Designing a nanobody against a RelE/ParE family toxin

A methionine, its greasy and flexible side chain extending from a helix lined with charged residues, marks the site studied here. It belongs to a type II toxin-antitoxin system RelE/ParE family toxin from Devosia sp., and the binder is a nanobody. All structures here are computer models, and every outcome is a prediction drawn from them.

Target sequence: MRLKLSPAAKEDIYKTHEFGALAFGTRQADLYVDHLMDTLARVEQFPEAARERDEVAPPIRLWPYASHSICYRIEGDIVWVVRILHHSMDWRTEV

Starting nanobody: DVQLVESGGGLVQPGGSLRLSCAASESIADILSLAWYRQGPGEQRELVAVIYVFYPPKYADSVKGRFTISRDNAKNMVYLLMSNLRPEDTAVYYCNRPRGGPWGQGTQVTVSS

Predicted starting complex, target first:
Amino acid sequence: MRLKLSPAAKEDIYKTHEFGALAFGTRQADLYVDHLMDTLARVEQFPEAARERDEVAPPIRLWPYASHSICYRIEGDIVWVVRILHHSMDWRTEV
Amino acid sequence: DVQLVESGGGLVQPGGSLRLSCAASESIADILSLAWYRQGPGEQRELVAVIYVFYPPKYADSVKGRFTISRDNAKNMVYLLMSNLRPEDTAVYYCNRPRGGPWGQGTQVTVSS
């Protein structure tokens, strides 16, 4: 399978770096995003490891990463990343 | 799985330049990330550079400002342009996806006076 990101998920990554840089400095923000990218590669490799959540339609999978969740669906041969949301957000309204 | 074949290595003097090529067996346009790694004599393989489909590339600190990773989606190629080469850059260079399949044969880069 191949992992693809929605436009919103790509923006989520840029905003995550921006917030981290302001809060903790550029080096820490760079490391956080580097590890996020590695986690996305793990999701691509094992997309069925996270269970489907039926609280929304269609169901979504949540893969935890630090203070964020990678919100994604499997659509045919594509792992579709819908959002990457901070744990303080209500993912049910954002996906 | 995408097959990746490295080429372009050789012998070069310190301060010289070299461009490595990575040919992919299929389209790379939607592959999240592709990377160059290297392994020096008696050393572990280390990440050199990563290129993403949508995010700025990343470089190991030891090569920042000297190496440039790029891609040509039309040719299904990833490149590593190495400038101001140093003896410590001597290694076998590999192209792969992070967490990808088996390693290729690699391409030898030797920096020696």

Residues are numbered sequentially along each chain, with no antibody numbering scheme. In the starting model, the nanobody's CDR1 loop lies by the toxin's N-terminal strand, CDR2 meets the helices around that methionine, Met37, and CDR3 reaches the stretch from Asp38 to Glu44. Each mutant is made from the current lead and compared with it.

1. What happens with serine in place of Glu26 and leucine in place of Tyr55? The mutant is expected to be a far weaker binder, and the starting design stays. In CDR1, Glu26 forms a salt bridge with the toxin's Arg2, while Tyr55 in CDR2 rests on its Ile13, Tyr14, Val33 and Met37. The mutant has no reliable modelled placement, so the lost charge, the lost ring or both could be responsible.

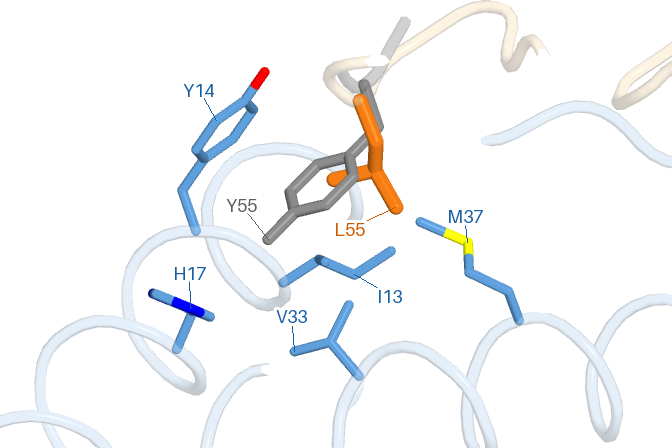
Leucine in place of Tyr55, overlaid on the earlier pose near the toxin's Ile13, Tyr14 and Val33, with the old side chain gray, the new one orange and target residues blue. Here and below, any dashes link polar atoms that lie close in one sampled model; the text counts only contacts that most of the models share.

2. How does isoleucine fare in place of both Leu32 and Phe54? The pair is predicted to be severely damaging. Leu32 in CDR1 touches the toxin's Leu40. Phe54 in CDR2 nestles among its Leu5, Lys10, Ile13 and Met37, with a backbone hydrogen bond to Tyr14. No convincing complex emerges, so shape may matter here as well as hydrophobicity.

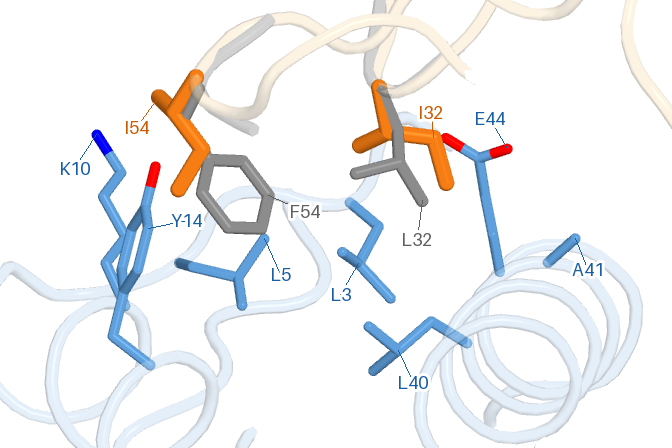
Isoleucines in place of Leu32 and Phe54, overlaid on the earlier pose near the toxin's Leu5, Lys10 and Leu40.

3. What about isoleucines in place of Asp30 and Tyr55, with valine in place of Pro56? The modelled interface deteriorates sharply, leaving no dependable pose. Asp30 in CDR1 gives up the charge that pairs with the toxin's Lys4, and Tyr55 loses its ring. Pro56 only grazes the toxin's Tyr14, though it may help shape CDR2.

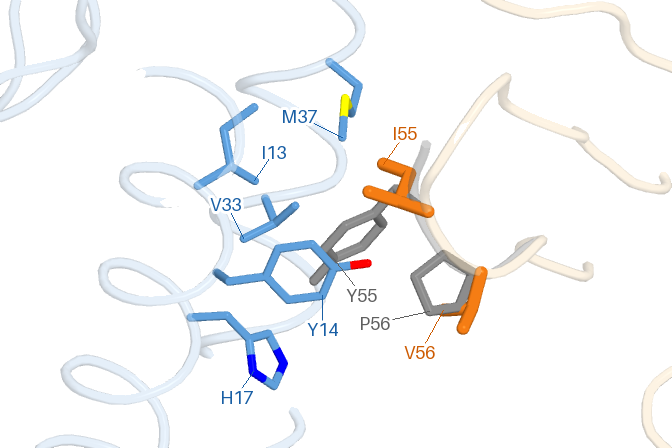
Isoleucine in place of Tyr55 and valine in place of Pro56, overlaid on the earlier pose near the toxin's Ile13, Tyr14 and Val33.

4. What does tyrosine do in place of Arg99? It is predicted to be advantageous, and this mutant becomes the current lead. The CDR3 arginine pairs with the toxin's Asp38 but also sits close to its like-charged Arg42. Tyrosine hydrogen-bonds to Asp38 and lies against Asp38, Ala41, Arg42 and Gln45, probably relieving repulsion while covering more helix. Elsewhere, the nanobody's Ser27, Leu32 and Arg97 gain contacts with the toxin's first three residues.

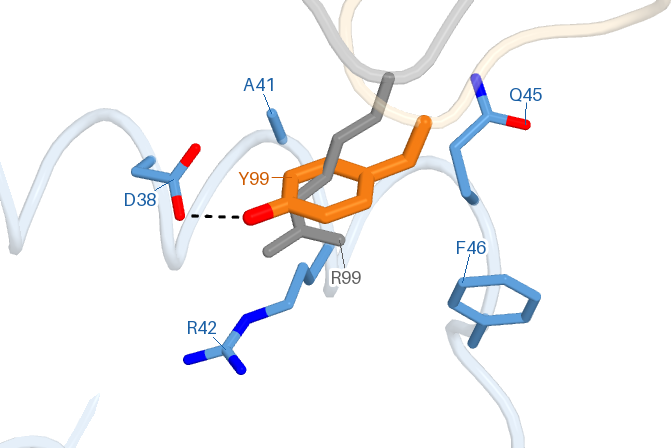
Tyrosine in place of Arg99, beside the toxin's Asp38, Ala41, Arg42 and Gln45.

5. What follows from leucine in place of Ser27, glutamate in place of Asp30 and isoleucine in place of Pro98? A much weaker binder is expected. In the lead, Ser27 has a backbone hydrogen bond with the toxin's Arg2, Asp30 pairs with Lys4, and Pro98 in CDR3 brushes Ala41 and Gln45. Glutamate preserves the charge, but without a trustworthy pose the cause remains open.

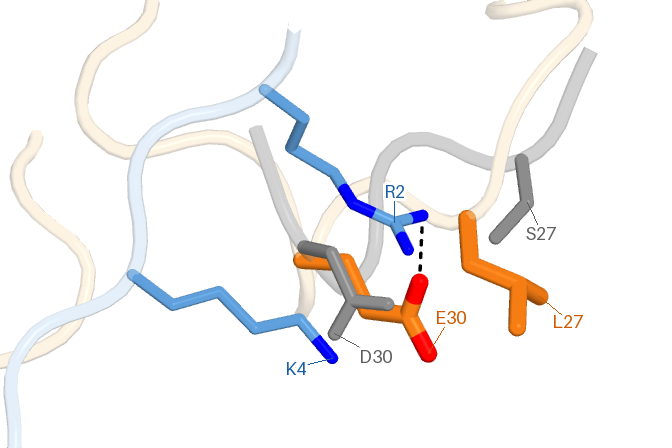
Leucine in place of Ser27 and glutamate in place of Asp30, near the toxin's Arg2 and Lys4.

6. How do arginine in place of Lys58 and phenylalanine in place of Tyr99 fare? The modelled interface improves, and both are carried forward. In the lead, Lys58 of CDR2 merely leans on the toxin's Asp34, whereas arginine's broad charged tip forms salt bridges with both Asp34 and Asp38. Phe99 keeps the packing on Asp38, Ala41 and Arg42, but drops the hydrogen bond and the Gln45 contact. Tyr55 also slips off the toxin's Met37. The salt bridges plausibly outweigh these losses, though neither mutation is tested alone.

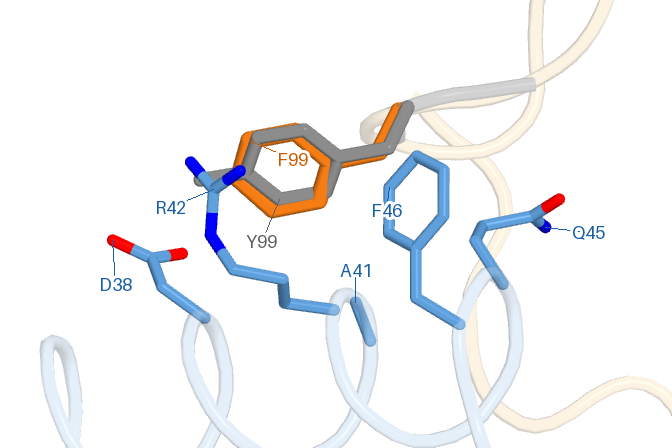
Phenylalanine in place of Tyr99, beside the toxin's Asp38, Ala41 and Arg42.

7. What of isoleucine in place of Leu32, with aspartate in place of Tyr52? These are predicted to be very damaging, and no clear pose is found. Leu32 now touches the toxin's Leu3 and Leu40, and Tyr52 in CDR2 covers Met37. Aspartate would bring negative charge near a greasy side chain and two toxin aspartates, although the branched isoleucine could also be at fault.

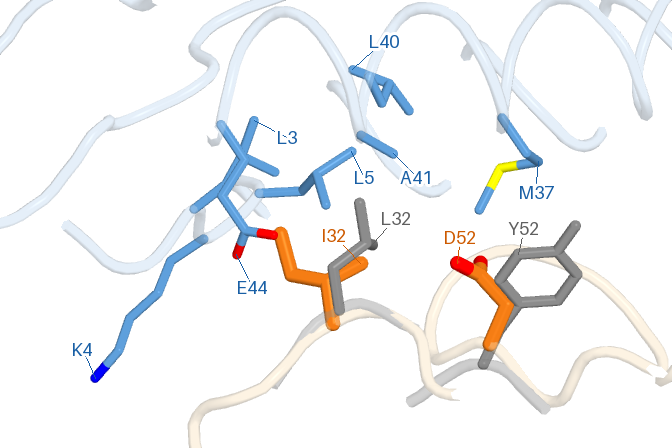
Isoleucine in place of Leu32 and aspartate in place of Tyr52, overlaid on the earlier pose near the toxin's Leu3, Met37 and Leu40.

8. What comes of leucine in place of Ile31, arginine in place of Pro98 and alanine in place of Gly100? This mutant is expected to be a stronger binder and takes over as the current lead. Arg98 turns a marginal position into a salt bridge with the toxin's Asp38. Leu31 lies against the toxin's Arg2 as isoleucine does, and Ala100, like glycine, hardly reaches Gln45. Leu32 also picks up the toxin's Ala41. The new charge pair is the likeliest explanation, but the three mutations share the result.

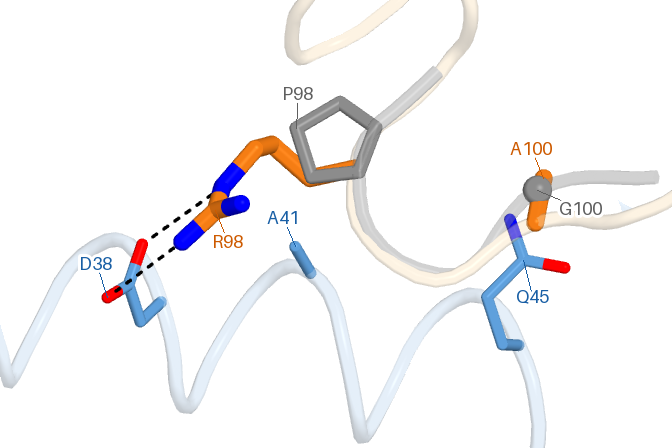
Arginine in place of Pro98 and alanine in place of Gly100, near the toxin's Asp38, Ala41 and Gln45.

9. What if tryptophan goes in place of Tyr52, while proline and glycine return in place of Arg98 and Ala100? The modelled interface deteriorates. Tryptophan keeps the contact with the toxin's Met37 and adds Ala41, but Arg98's bridge to Asp38 disappears, as does Arg58's to Asp34. Extra packing seems not to repay the lost charge pairs, though tryptophan's own effect is unknown.

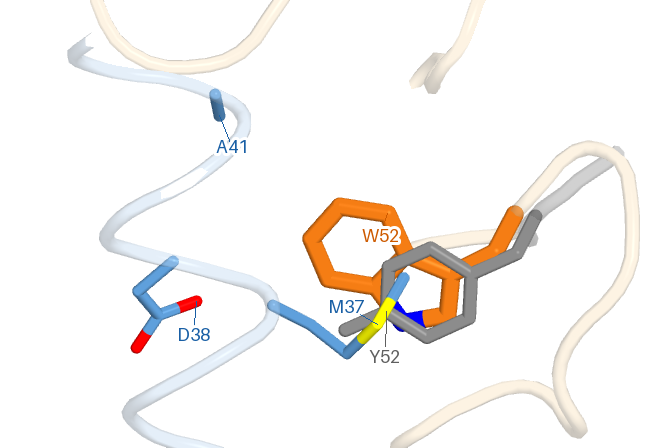
Tryptophan in place of Tyr52, beside the toxin's Met37, Asp38 and Ala41.

10. How does the lead respond to asparagine in place of Asp30 and tyrosines in place of Arg58 and Arg98? It is expected to become a far weaker binder, with no credible placement on the toxin. Three charges vanish together: Asp30 pairs with the toxin's Arg2 and Lys4 in the lead, and the arginines engage Asp34 and Asp38. Neutral side chains cannot make these salt bridges.

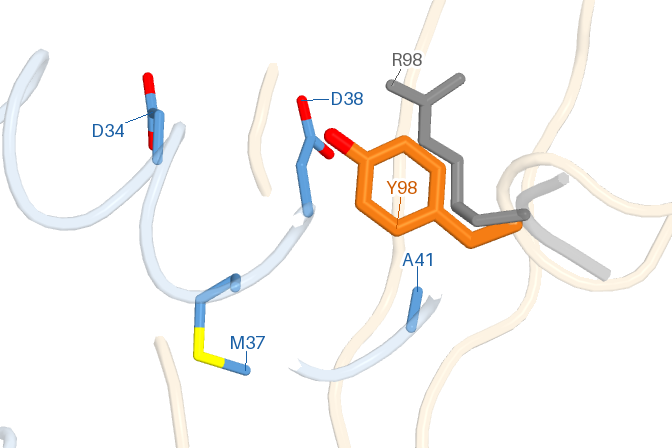
Tyrosine in place of Arg98, overlaid on the earlier pose near the toxin's Asp34 and Asp38.

11. And asparagine in place of Tyr55, with isoleucine in place of Phe99? Heavy damage is predicted, and the pose is uncertain. One ring covers the toxin's Ile13, Tyr14 and Val33, the other its Asp38, Ala41 and Arg42. A small polar group and a branched aliphatic one probably cover these surfaces less well.

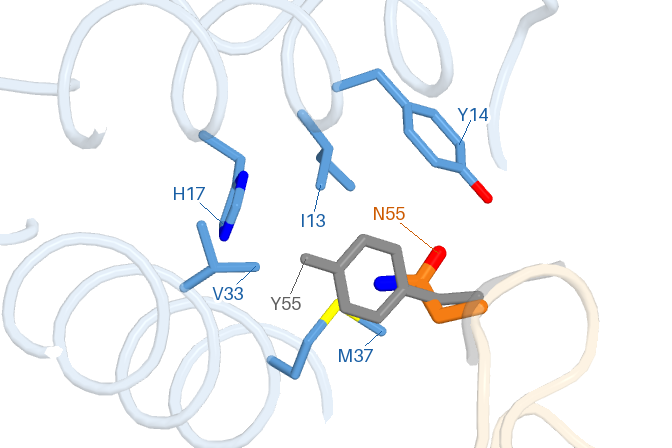
Asparagine in place of Tyr55, overlaid on the earlier pose near the toxin's Ile13, Tyr14 and Val33.

12. What results from lysine in place of Ser33 and glutamine in place of Pro56? The modelled interface deteriorates badly. Where the CDR1 serine just skims the toxin's Ala41, lysine forms salt bridges with Asp34 and Asp38, while Gln56 makes no lasting contact. However, Ser27 and Asp30 lose their bonds to the toxin's Arg2, and Tyr55 leaves Ile13. The lysine may shift the nanobody, or CDR2 may need its proline.

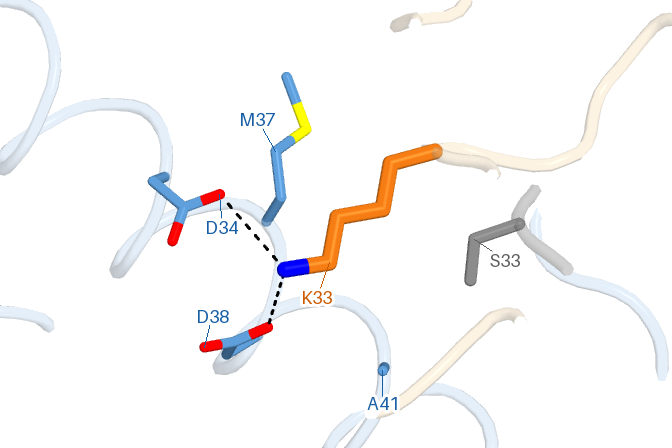
Lysine in place of Ser33, beside the toxin's Asp34 and Asp38.

13. What about tyrosines in place of Arg58 and Arg98, with Asp30 left alone? This too is expected to be a much weaker binder, again without a settled pose. Replacing the two arginines is therefore enough to spoil the model, which suggests that the toxin's Asp34 and Asp38 favor positive partners.

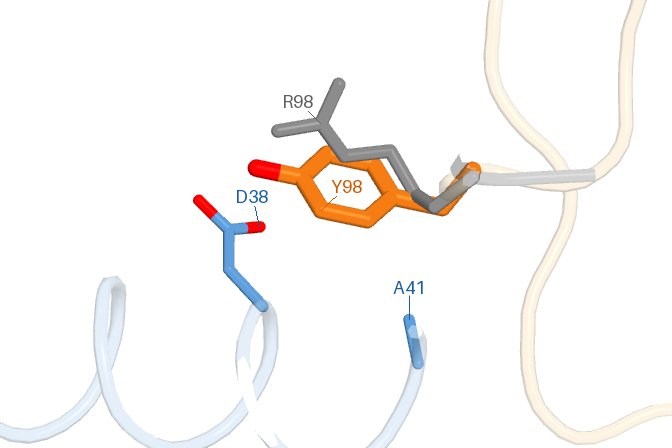
Tyrosine in place of Arg98, overlaid on the earlier pose near the toxin's Asp38 and Ala41.

14. How do glycine in place of Asp30 and valine in place of Tyr55 turn out? They are predicted to be strongly damaging. Glycine forfeits the salt bridges with the toxin's Arg2 and Lys4, and valine only brushes Val33 and Met37. Neighboring Phe54 loses its hydrogen bond to the toxin's Tyr14 and its packing on Met37, so two parts of the interface appear to loosen together.

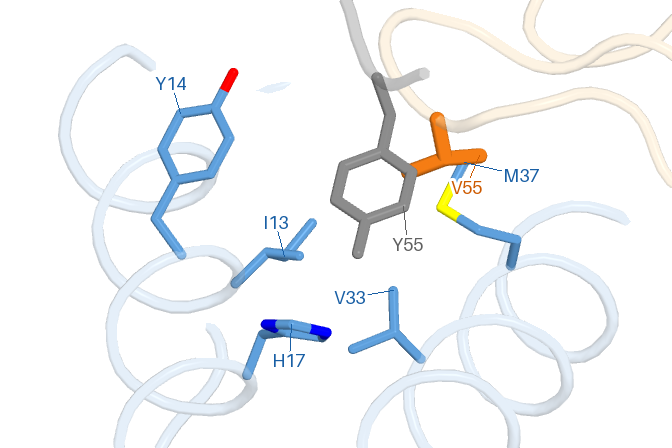
Valine in place of Tyr55, near the toxin's Ile13, Tyr14, Val33 and Met37.

15. What is the effect of tyrosine in place of Leu32? A weaker binder is expected. The ring keeps leucine's contacts with the toxin's Leu3, Leu40 and Ala41, adds Leu5 and Met37, and hydrogen-bonds to the Met37 backbone. Tyr52 and Tyr55 gain hydrogen bonds too. Yet Ser27 and Asp30 lose their bonds to the toxin's Arg2, and Asp30 no longer packs on Lys4. The extra bulk may push CDR1 off the strand.

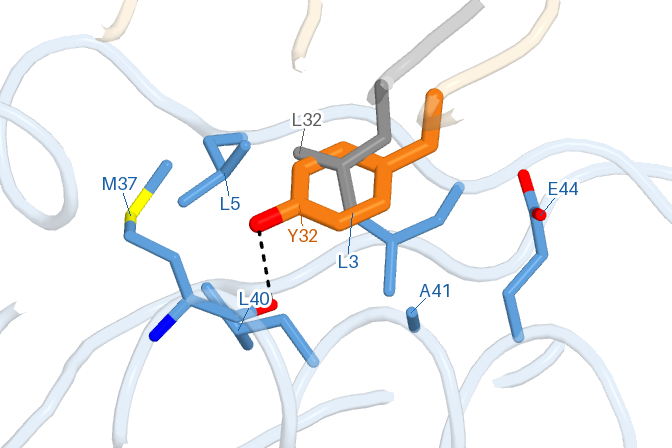
Tyrosine in place of Leu32, among the toxin's Leu3, Leu5, Met37 and Leu40.

16. What do valines do in place of Phe54 and Pro56? The modelled interface deteriorates greatly. Val54 touches the toxin's Lys10, Ile13 and Tyr14, but loses Leu5, Met37 and the backbone hydrogen bond, while Val56 has no consistent contact. Ser27 and Asp30 again release their bonds to the toxin's Arg2. Valine is probably too short to replace the ring, though losing proline may contribute.

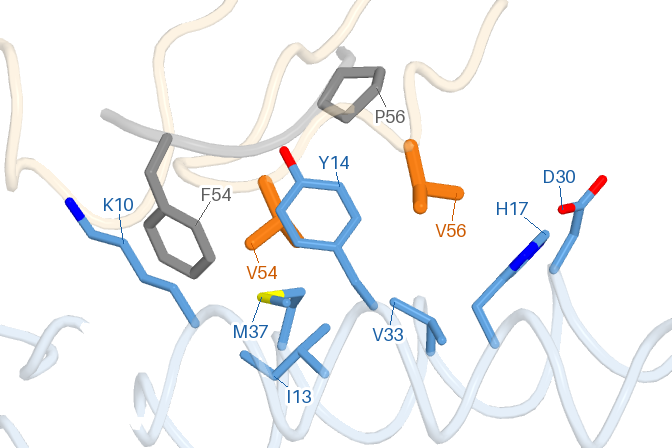
Valines in place of Phe54 and Pro56, near the toxin's Lys10, Ile13, Tyr14 and Met37.

The best design overall is mutant 8, which carries Leu31, Arg58, Arg98, Phe99 and Ala100. It has a confidently modelled interface and is expected to be a far stronger binder than the starting nanobody.

Final nanobody: DVQLVESGGGLVQPGGSLRLSCAASESIADLLSLAWYRQGPGEQRELVAVIYVFYPPRYADSVKGRFTISRDNAKNMVYLLMSNLRPEDTAVYYCNRRFAGPWGQGTQVTVSS

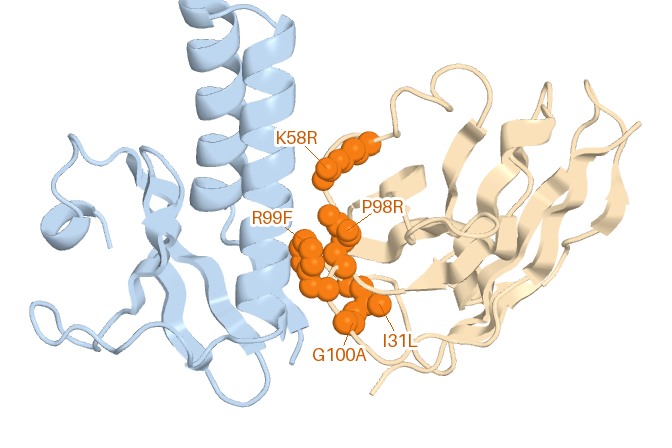
The final complex, with the toxin pale blue, the nanobody pale orange and side chains that differ from the start as orange spheres.

The predictions favor a hydrophobic center flanked by matched charges. In the center, the nanobody's Tyr52, Phe54 and Tyr55 lay aromatic rings over the toxin's Met37, Ile13 and their neighbors, and Leu32 fits against Leu3, Leu40 and Ala41. On one flank, acidic Glu26 and Asp30 meet the toxin's Arg2 and Lys4. On the other, arginines at 58 and 98 engage its Asp34 and Asp38, Arg97 pairs with Glu44, and an uncharged ring at 99 lies beside Arg42.

The models disfavor shrinking the CDR2 rings, neutralizing the paired charges and replacing Pro56, although that evidence comes from combined mutations. They also disfavor tyrosine at 32 and arginine at 99, each compared through a single change. Above all, they favor new contacts that leave CDR1's hold on the toxin's N-terminal strand intact.